Our target is a polyketide cyclase/dehydrase from the Nocardiaceae. The site we are concerned with is a patch of its surface where a helix runs alongside a short loop joining two strands.

The target has this sequence: MAKTLRTEESIMIARPVADVFEYMSNPDNALAWNGNVVDYNLESGKPDEVGSVTSFTAKVAGFKLEATEELTDYQANKRLGFRSVKSKVGYDRELDFAVDGEHTRVTWVSEAEAGTGVFKFADPIVQKLHAHDVRSSLEKAKTILEA

And we begin from this minibinder of 74 residues: RKLQSPEEAERVREQADEGLAEYRETGELEEAHNLLSEYADPNQVEFLRSLADEGEHAKAAELIEHMAFVVLDQ

Each design makes a substitution in the running best and is compared with it. Bear in mind that all the structures and binding effects are computed estimates, which only experiments could confirm. At the outset, the running best is the starting binder, which cannot be placed on the target with any confidence.

Let us begin with the binder carrying N43Q, which is predicted to underperform the running best in binding the target. Asn43 sits in the binder's third helix, and glutamine keeps its amide while extending the reach by one carbon. Neither version has a dependable position on the target, so contacts cannot explain the difference. We keep Asn43.

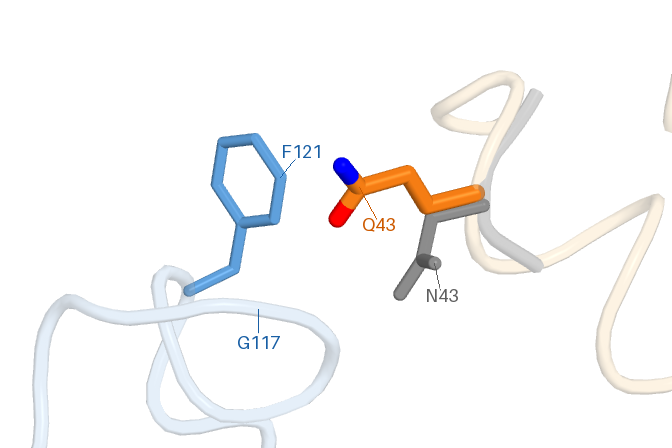
The N43Q substitution, with the old binder laid onto the new pose, showing the old side chain in gray, the new one in orange, and target residues Gly117 and Phe121 in blue. Here and below, any dashes link polar atoms that lie close in one sampled model; some don't hold up in repeat predictions, and the text doesn't count them.

After Q44W, the predicted affinity for the target is lower. One step along the same helix, a flexible, polar glutamine gives way to the bulkiest aromatic side chain. The binding arrangement is uncertain both before and after, so we cannot say what the tryptophan meets, and we leave it behind.

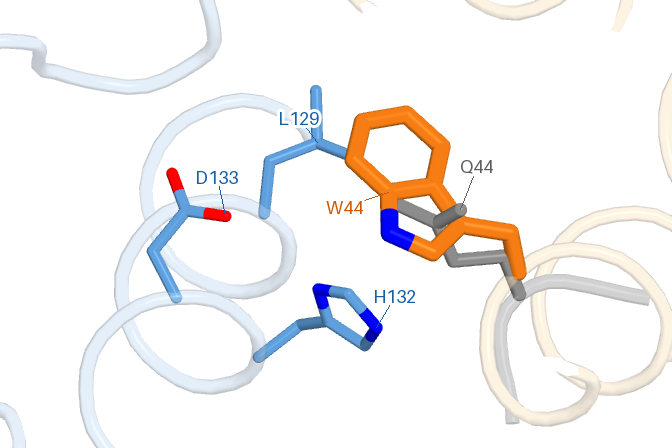
Q44W with target residues Leu129, His132 and Asp133, the old binder laid onto the new pose.

For N43E, the direction of computed binding is downward. Glutamate is longer than the binder's Asn43 and brings a negative charge. Again there are no trustworthy contacts to interpret, although both longer replacements do worse, which may mean that length matters here. The starting binder remains the running best.

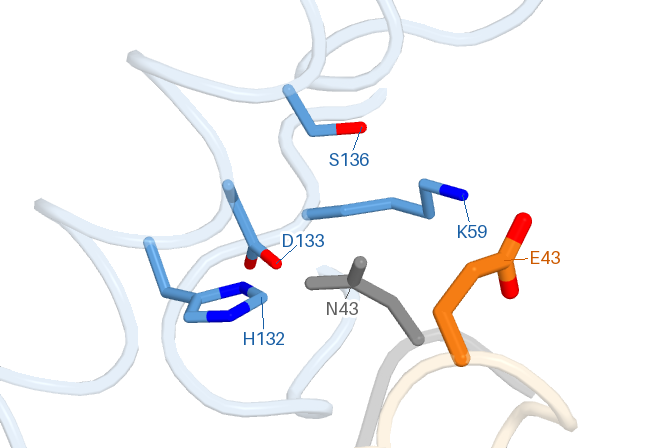
N43E with target residues Lys59, His132, Asp133 and Ser136.

Now take the binder carrying K59D, which is predicted to outperform the running best by a wide margin. With Lys59 in its fourth helix, the binder has no settled placement. With Asp59 it has one, and the aspartate rests against target Ile125 and forms a salt bridge with target Lys128. A reasonable inference is that reversing the charge turns repulsion between lysines into attraction. We carry K59D forward.

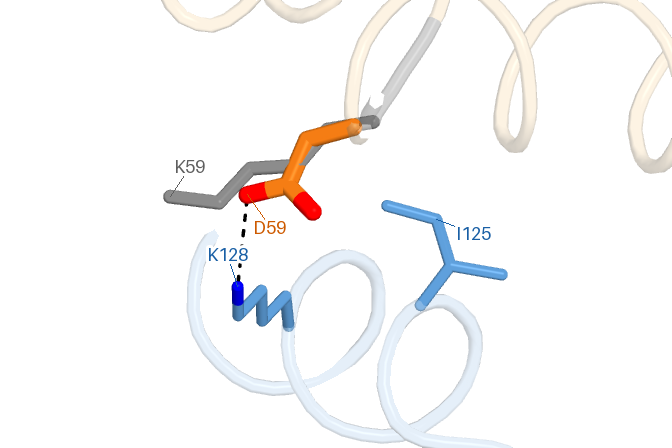
K59D with target residues Ile125 and Lys128.

After L63F, the modelled affinity is lower. The binder's Leu63, in the fourth helix, lies against target Ile125 and Leu129, and so does the phenylalanine. The differences appear elsewhere. Binder Phe47 picks up target Ile125, and binder Asp73 reaches the target's own Phe63, but binder Gln44 leaves target Leu129, and binder Glu46 loses its hydrogen bond to target His132. The larger ring seems to shift the interface in an unprofitable trade, so leucine stays.

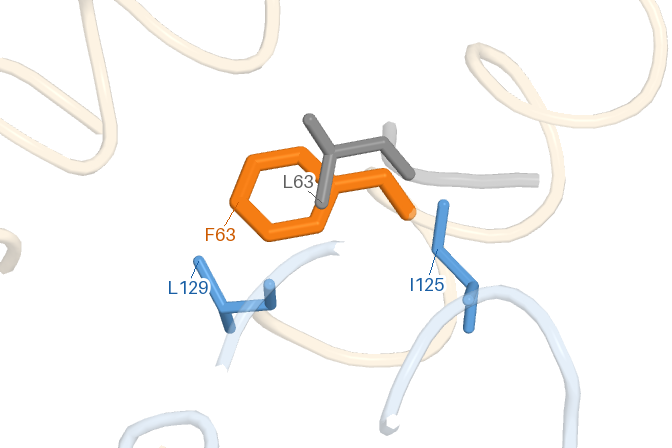
L63F with target residues Ile125 and Leu129.

For H66T, predicted binding moves sharply downward. His66, also in the binder's fourth helix, makes a hydrogen bond to the backbone of Ala61 in the target's loop and leans on target Phe63. With threonine, the complex is no longer reliably defined. Threonine can form hydrogen bonds too, but it is probably too short to span this gap, and it is less comfortable in a helix. We keep the histidine.

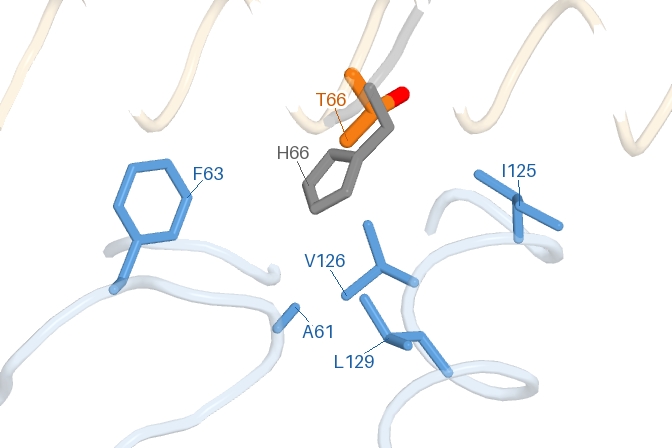
H66T with target residues Ala61, Phe63, Ile125, Val126 and Leu129.

Next is the binder carrying E62A, which is expected to bind the target better than the running best. Glu62, in the binder's fourth helix, touches target Ile125 but holds its negative charge close to that of target Asp123. Alanine keeps the contact with Ile125 and has no charge. The gain plausibly comes from relieving that repulsion, perhaps helped by alanine's liking for helices. The running best is now K59D+E62A.

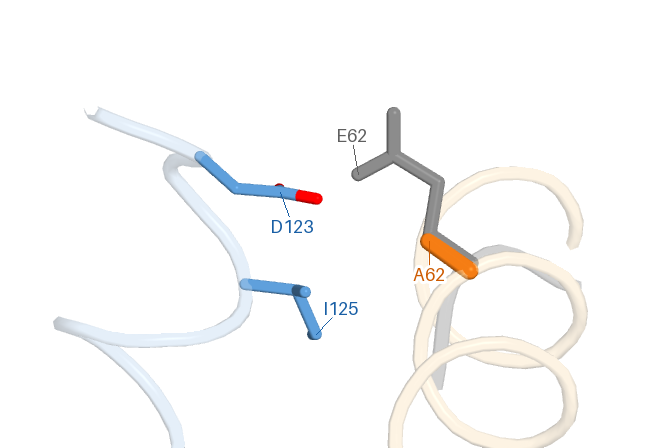
E62A with target residues Asp123 and Ile125.

After V70F, the computed affinity is much lower. Val70, near the end of the binder's fourth helix, fits against target Gly62 and Phe63. Phenylalanine meets the same residues, but further back along the helix, binder Leu63 loses touch with target Leu129. The extra bulk may be propping the helix away from the target's hydrophobic surface. Valine stays.

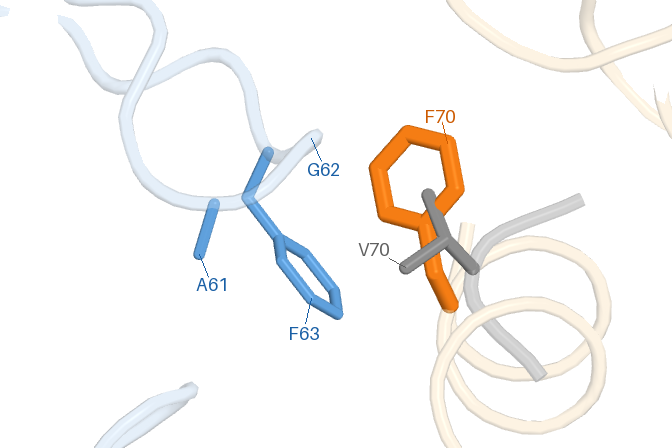
V70F with target residues Ala61, Gly62 and Phe63.

With D59R, the direction of predicted binding is steeply downward. In the running best, the binder's Asp59 lies against target Ile125 and Lys128 and pairs with the lysine's charge. Arginine makes this position positive again, and, just as with the original lysine, the binder has no reliable placement. That supports the idea that target Lys128 needs an acidic partner, and we retain Asp59.

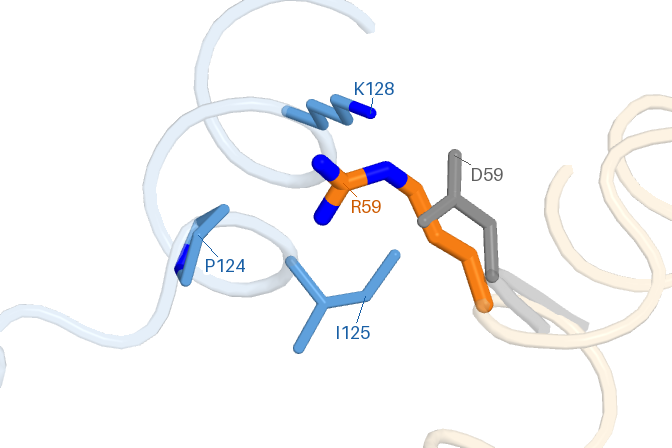
D59R laid onto the earlier design's pose, with target residues Pro124, Ile125 and Lys128.

Consider the binder carrying H66M, which is predicted to fall far short of the running best. The hydrogen bond from binder His66 to the backbone of target Ala61 disappears, and methionine only grazes target Ala61, Val118, Ile125, Val126 and Leu129. Binder Asp41 also loses a salt bridge to target Lys59, and binder Leu63 parts from target Leu129. Taken with the threonine result, this suggests that histidine's reach and directed hydrogen bond together help seat the helix. His66 stays.

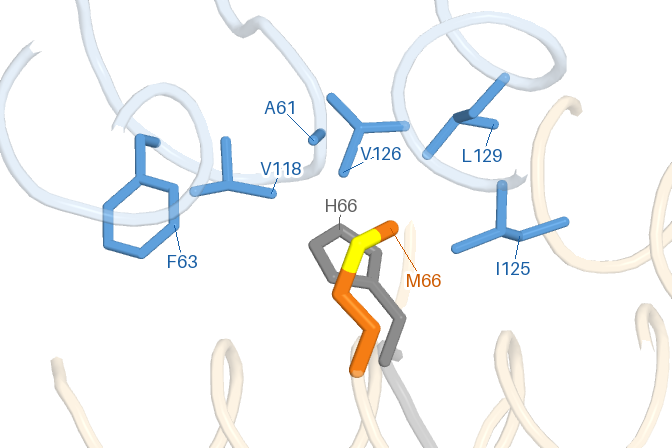
H66M with target residues Ala61, Phe63, Val118, Ile125, Val126 and Leu129.

After Q44H, the predicted affinity is higher. Back in the binder's third helix, Gln44 rests on target Leu129. Histidine keeps that contact, extends to target Ala61, and forms a hydrogen bond with target Asp133. Linking the target's loop and helix in this way appears to outweigh the loss of the salt bridge between binder Asp41 and target Lys59. A compact polar ring may suit this spot better than tryptophan's bulk, though tryptophan was tested only in the starting binder. The running best becomes K59D+E62A+Q44H.

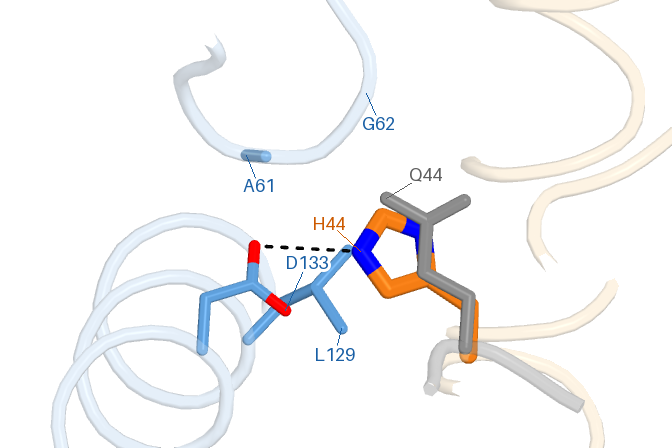
Q44H with target residues Ala61, Gly62, Leu129 and Asp133.

For D59I, modelled binding goes a long way down. Isoleucine still touches target Lys128, but it cannot make the aspartate's salt bridge, and it gives up the contact with target Ile125. Binder His66 now reaches Ile125, without making up the difference. Since a neutral side chain also fares poorly, merely avoiding a positive charge seems insufficient, and the attraction itself probably matters. We hold on to Asp59.

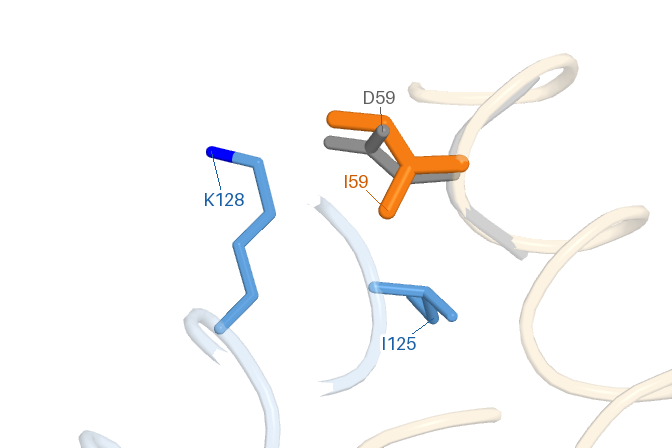
D59I with target residues Ile125 and Lys128.

We turn to the binder carrying F47D, which is computed to bind far less well than the running best. Phe47, in the binder's third helix, spreads its ring across Lys128, Leu129 and His132 of the target's helix. With aspartate, the binder's position becomes uncertain. An acid near Lys128 might sound attractive, but what this position likely supplies is a broad nonpolar surface. Phenylalanine stays.

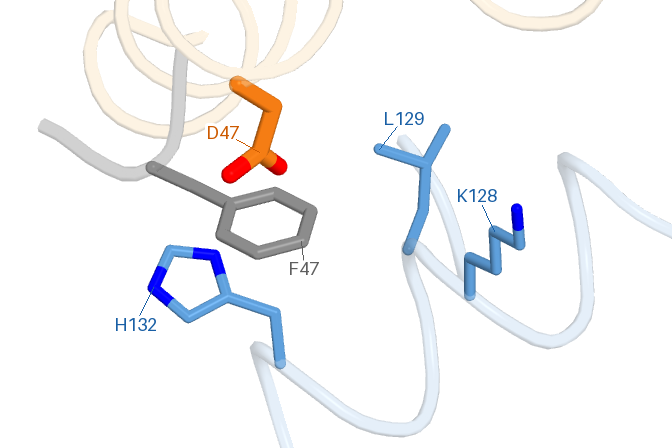
F47D with target residues Lys128, Leu129 and His132.

After F47N, the expected affinity is much lower. Asparagine is about the size of aspartate but uncharged, and again we exchange the ring's contacts with target Lys128, Leu129 and His132 for a poorly defined complex. So charge alone is unlikely to explain the aspartate result. What the two designs share is a small polar group in place of a large hydrophobic one, and we carry neither forward.

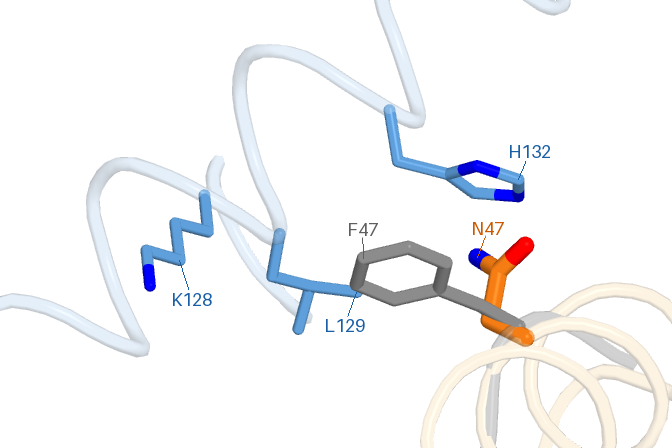
F47N laid onto the earlier design's pose, with target residues Lys128, Leu129 and His132.

With V70K, the direction of predicted binding is downward. Like valine, lysine lies against target Gly62 and Phe63, presumably using its hydrocarbon stem, but binder His44 loses contact with target Ala61. The penalty is milder than with phenylalanine, perhaps because lysine can bend aside. Both larger side chains cost a contact elsewhere, which suggests that the compact valine fits best, and we keep it.

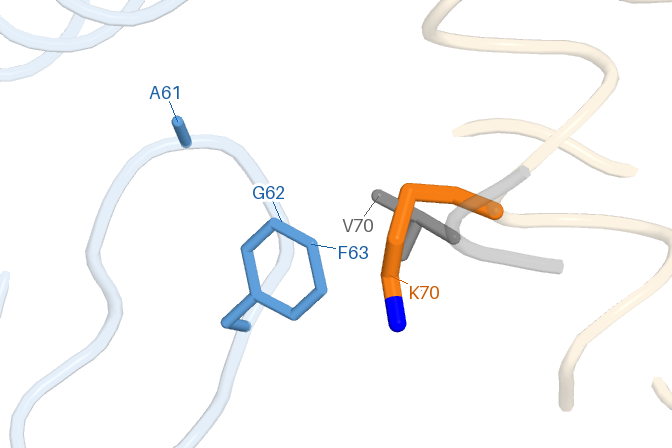
V70K with target residues Ala61, Gly62 and Phe63.

Now consider the binder carrying A62F, which is predicted to underperform the running best. The binder's Ala62 touches target Ile125, and phenylalanine does the same without finding another partner. The contacts do not explain the drop, though the ring may simply add bulk that this spot cannot use. Alanine stays.

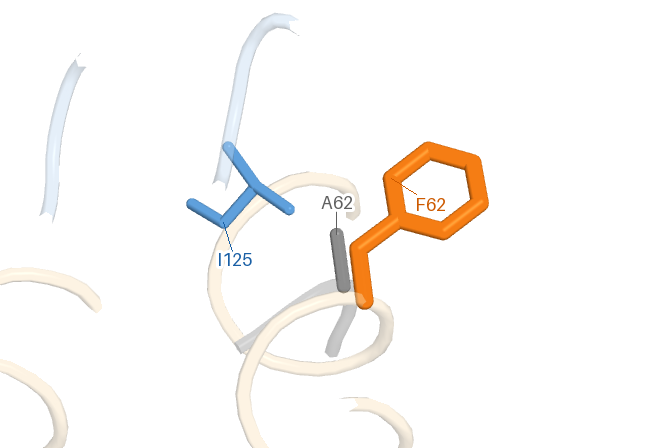
A62F with target residue Ile125.

That leaves Q44H+K59D+E62A as the best design overall. It is predicted to bind far better than the starting binder, and its interface is modelled with confidence.

Its sequence is: RKLQSPEEAERVREQADEGLAEYRETGELEEAHNLLSEYADPNHVEFLRSLADEGEHADAAALIEHMAFVVLDQ

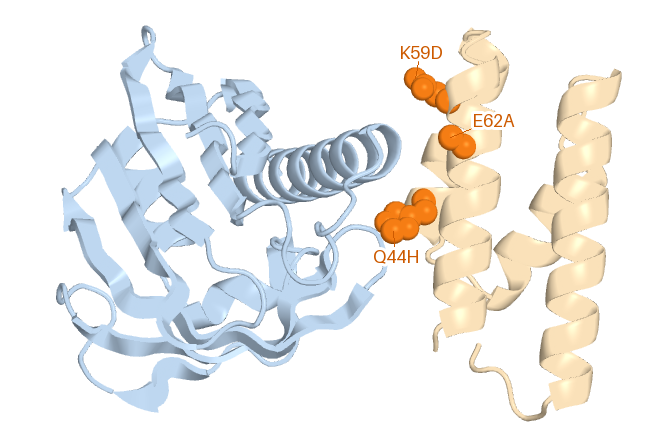
The whole final complex, with the target in pale blue, the binder in pale orange, and the side chains of Q44H+K59D+E62A as orange spheres.

So what does this target want from a binder? The predictions favor a pair of helices that cover the hydrophobic surface around target Ile125, Leu129 and Phe63 while meeting the polar groups beside it. On the binder's third helix, that means the short amide of Asn43, which in the best design hydrogen bonds to target His132, Asp133 and Ser136. It means the polar ring of His44, reaching target Ala61, Leu129 and Asp133, and the broad hydrophobic ring of Phe47 against the target's helix.

On the binder's fourth helix, the predictions favor an acid at position 59 to pair with target Lys128, and a small, uncharged residue at 62, near target Ile125 and Asp123. They favor leucine at 63, against target Ile125 and Leu129, and histidine at 66, bonded to the backbone of target Ala61 and touching target Phe63 and Val126. A compact valine at 70 covers target Gly62 and Phe63. Binder Phe69 also rests on that phenylalanine, though no substitution tests its contribution.

As for what to avoid in the binder, the predictions argue against a positive or hydrophobic residue at 59, an acid at 62, small polar residues at 47, and giving up the histidine at 66. Longer side chains at 43 and tryptophan at 44 look unfavorable too, on the weaker evidence of a binder with no settled placement. And at 62, 63 and 70, where modest side chains already reach the target, they favor leaving out the extra bulk.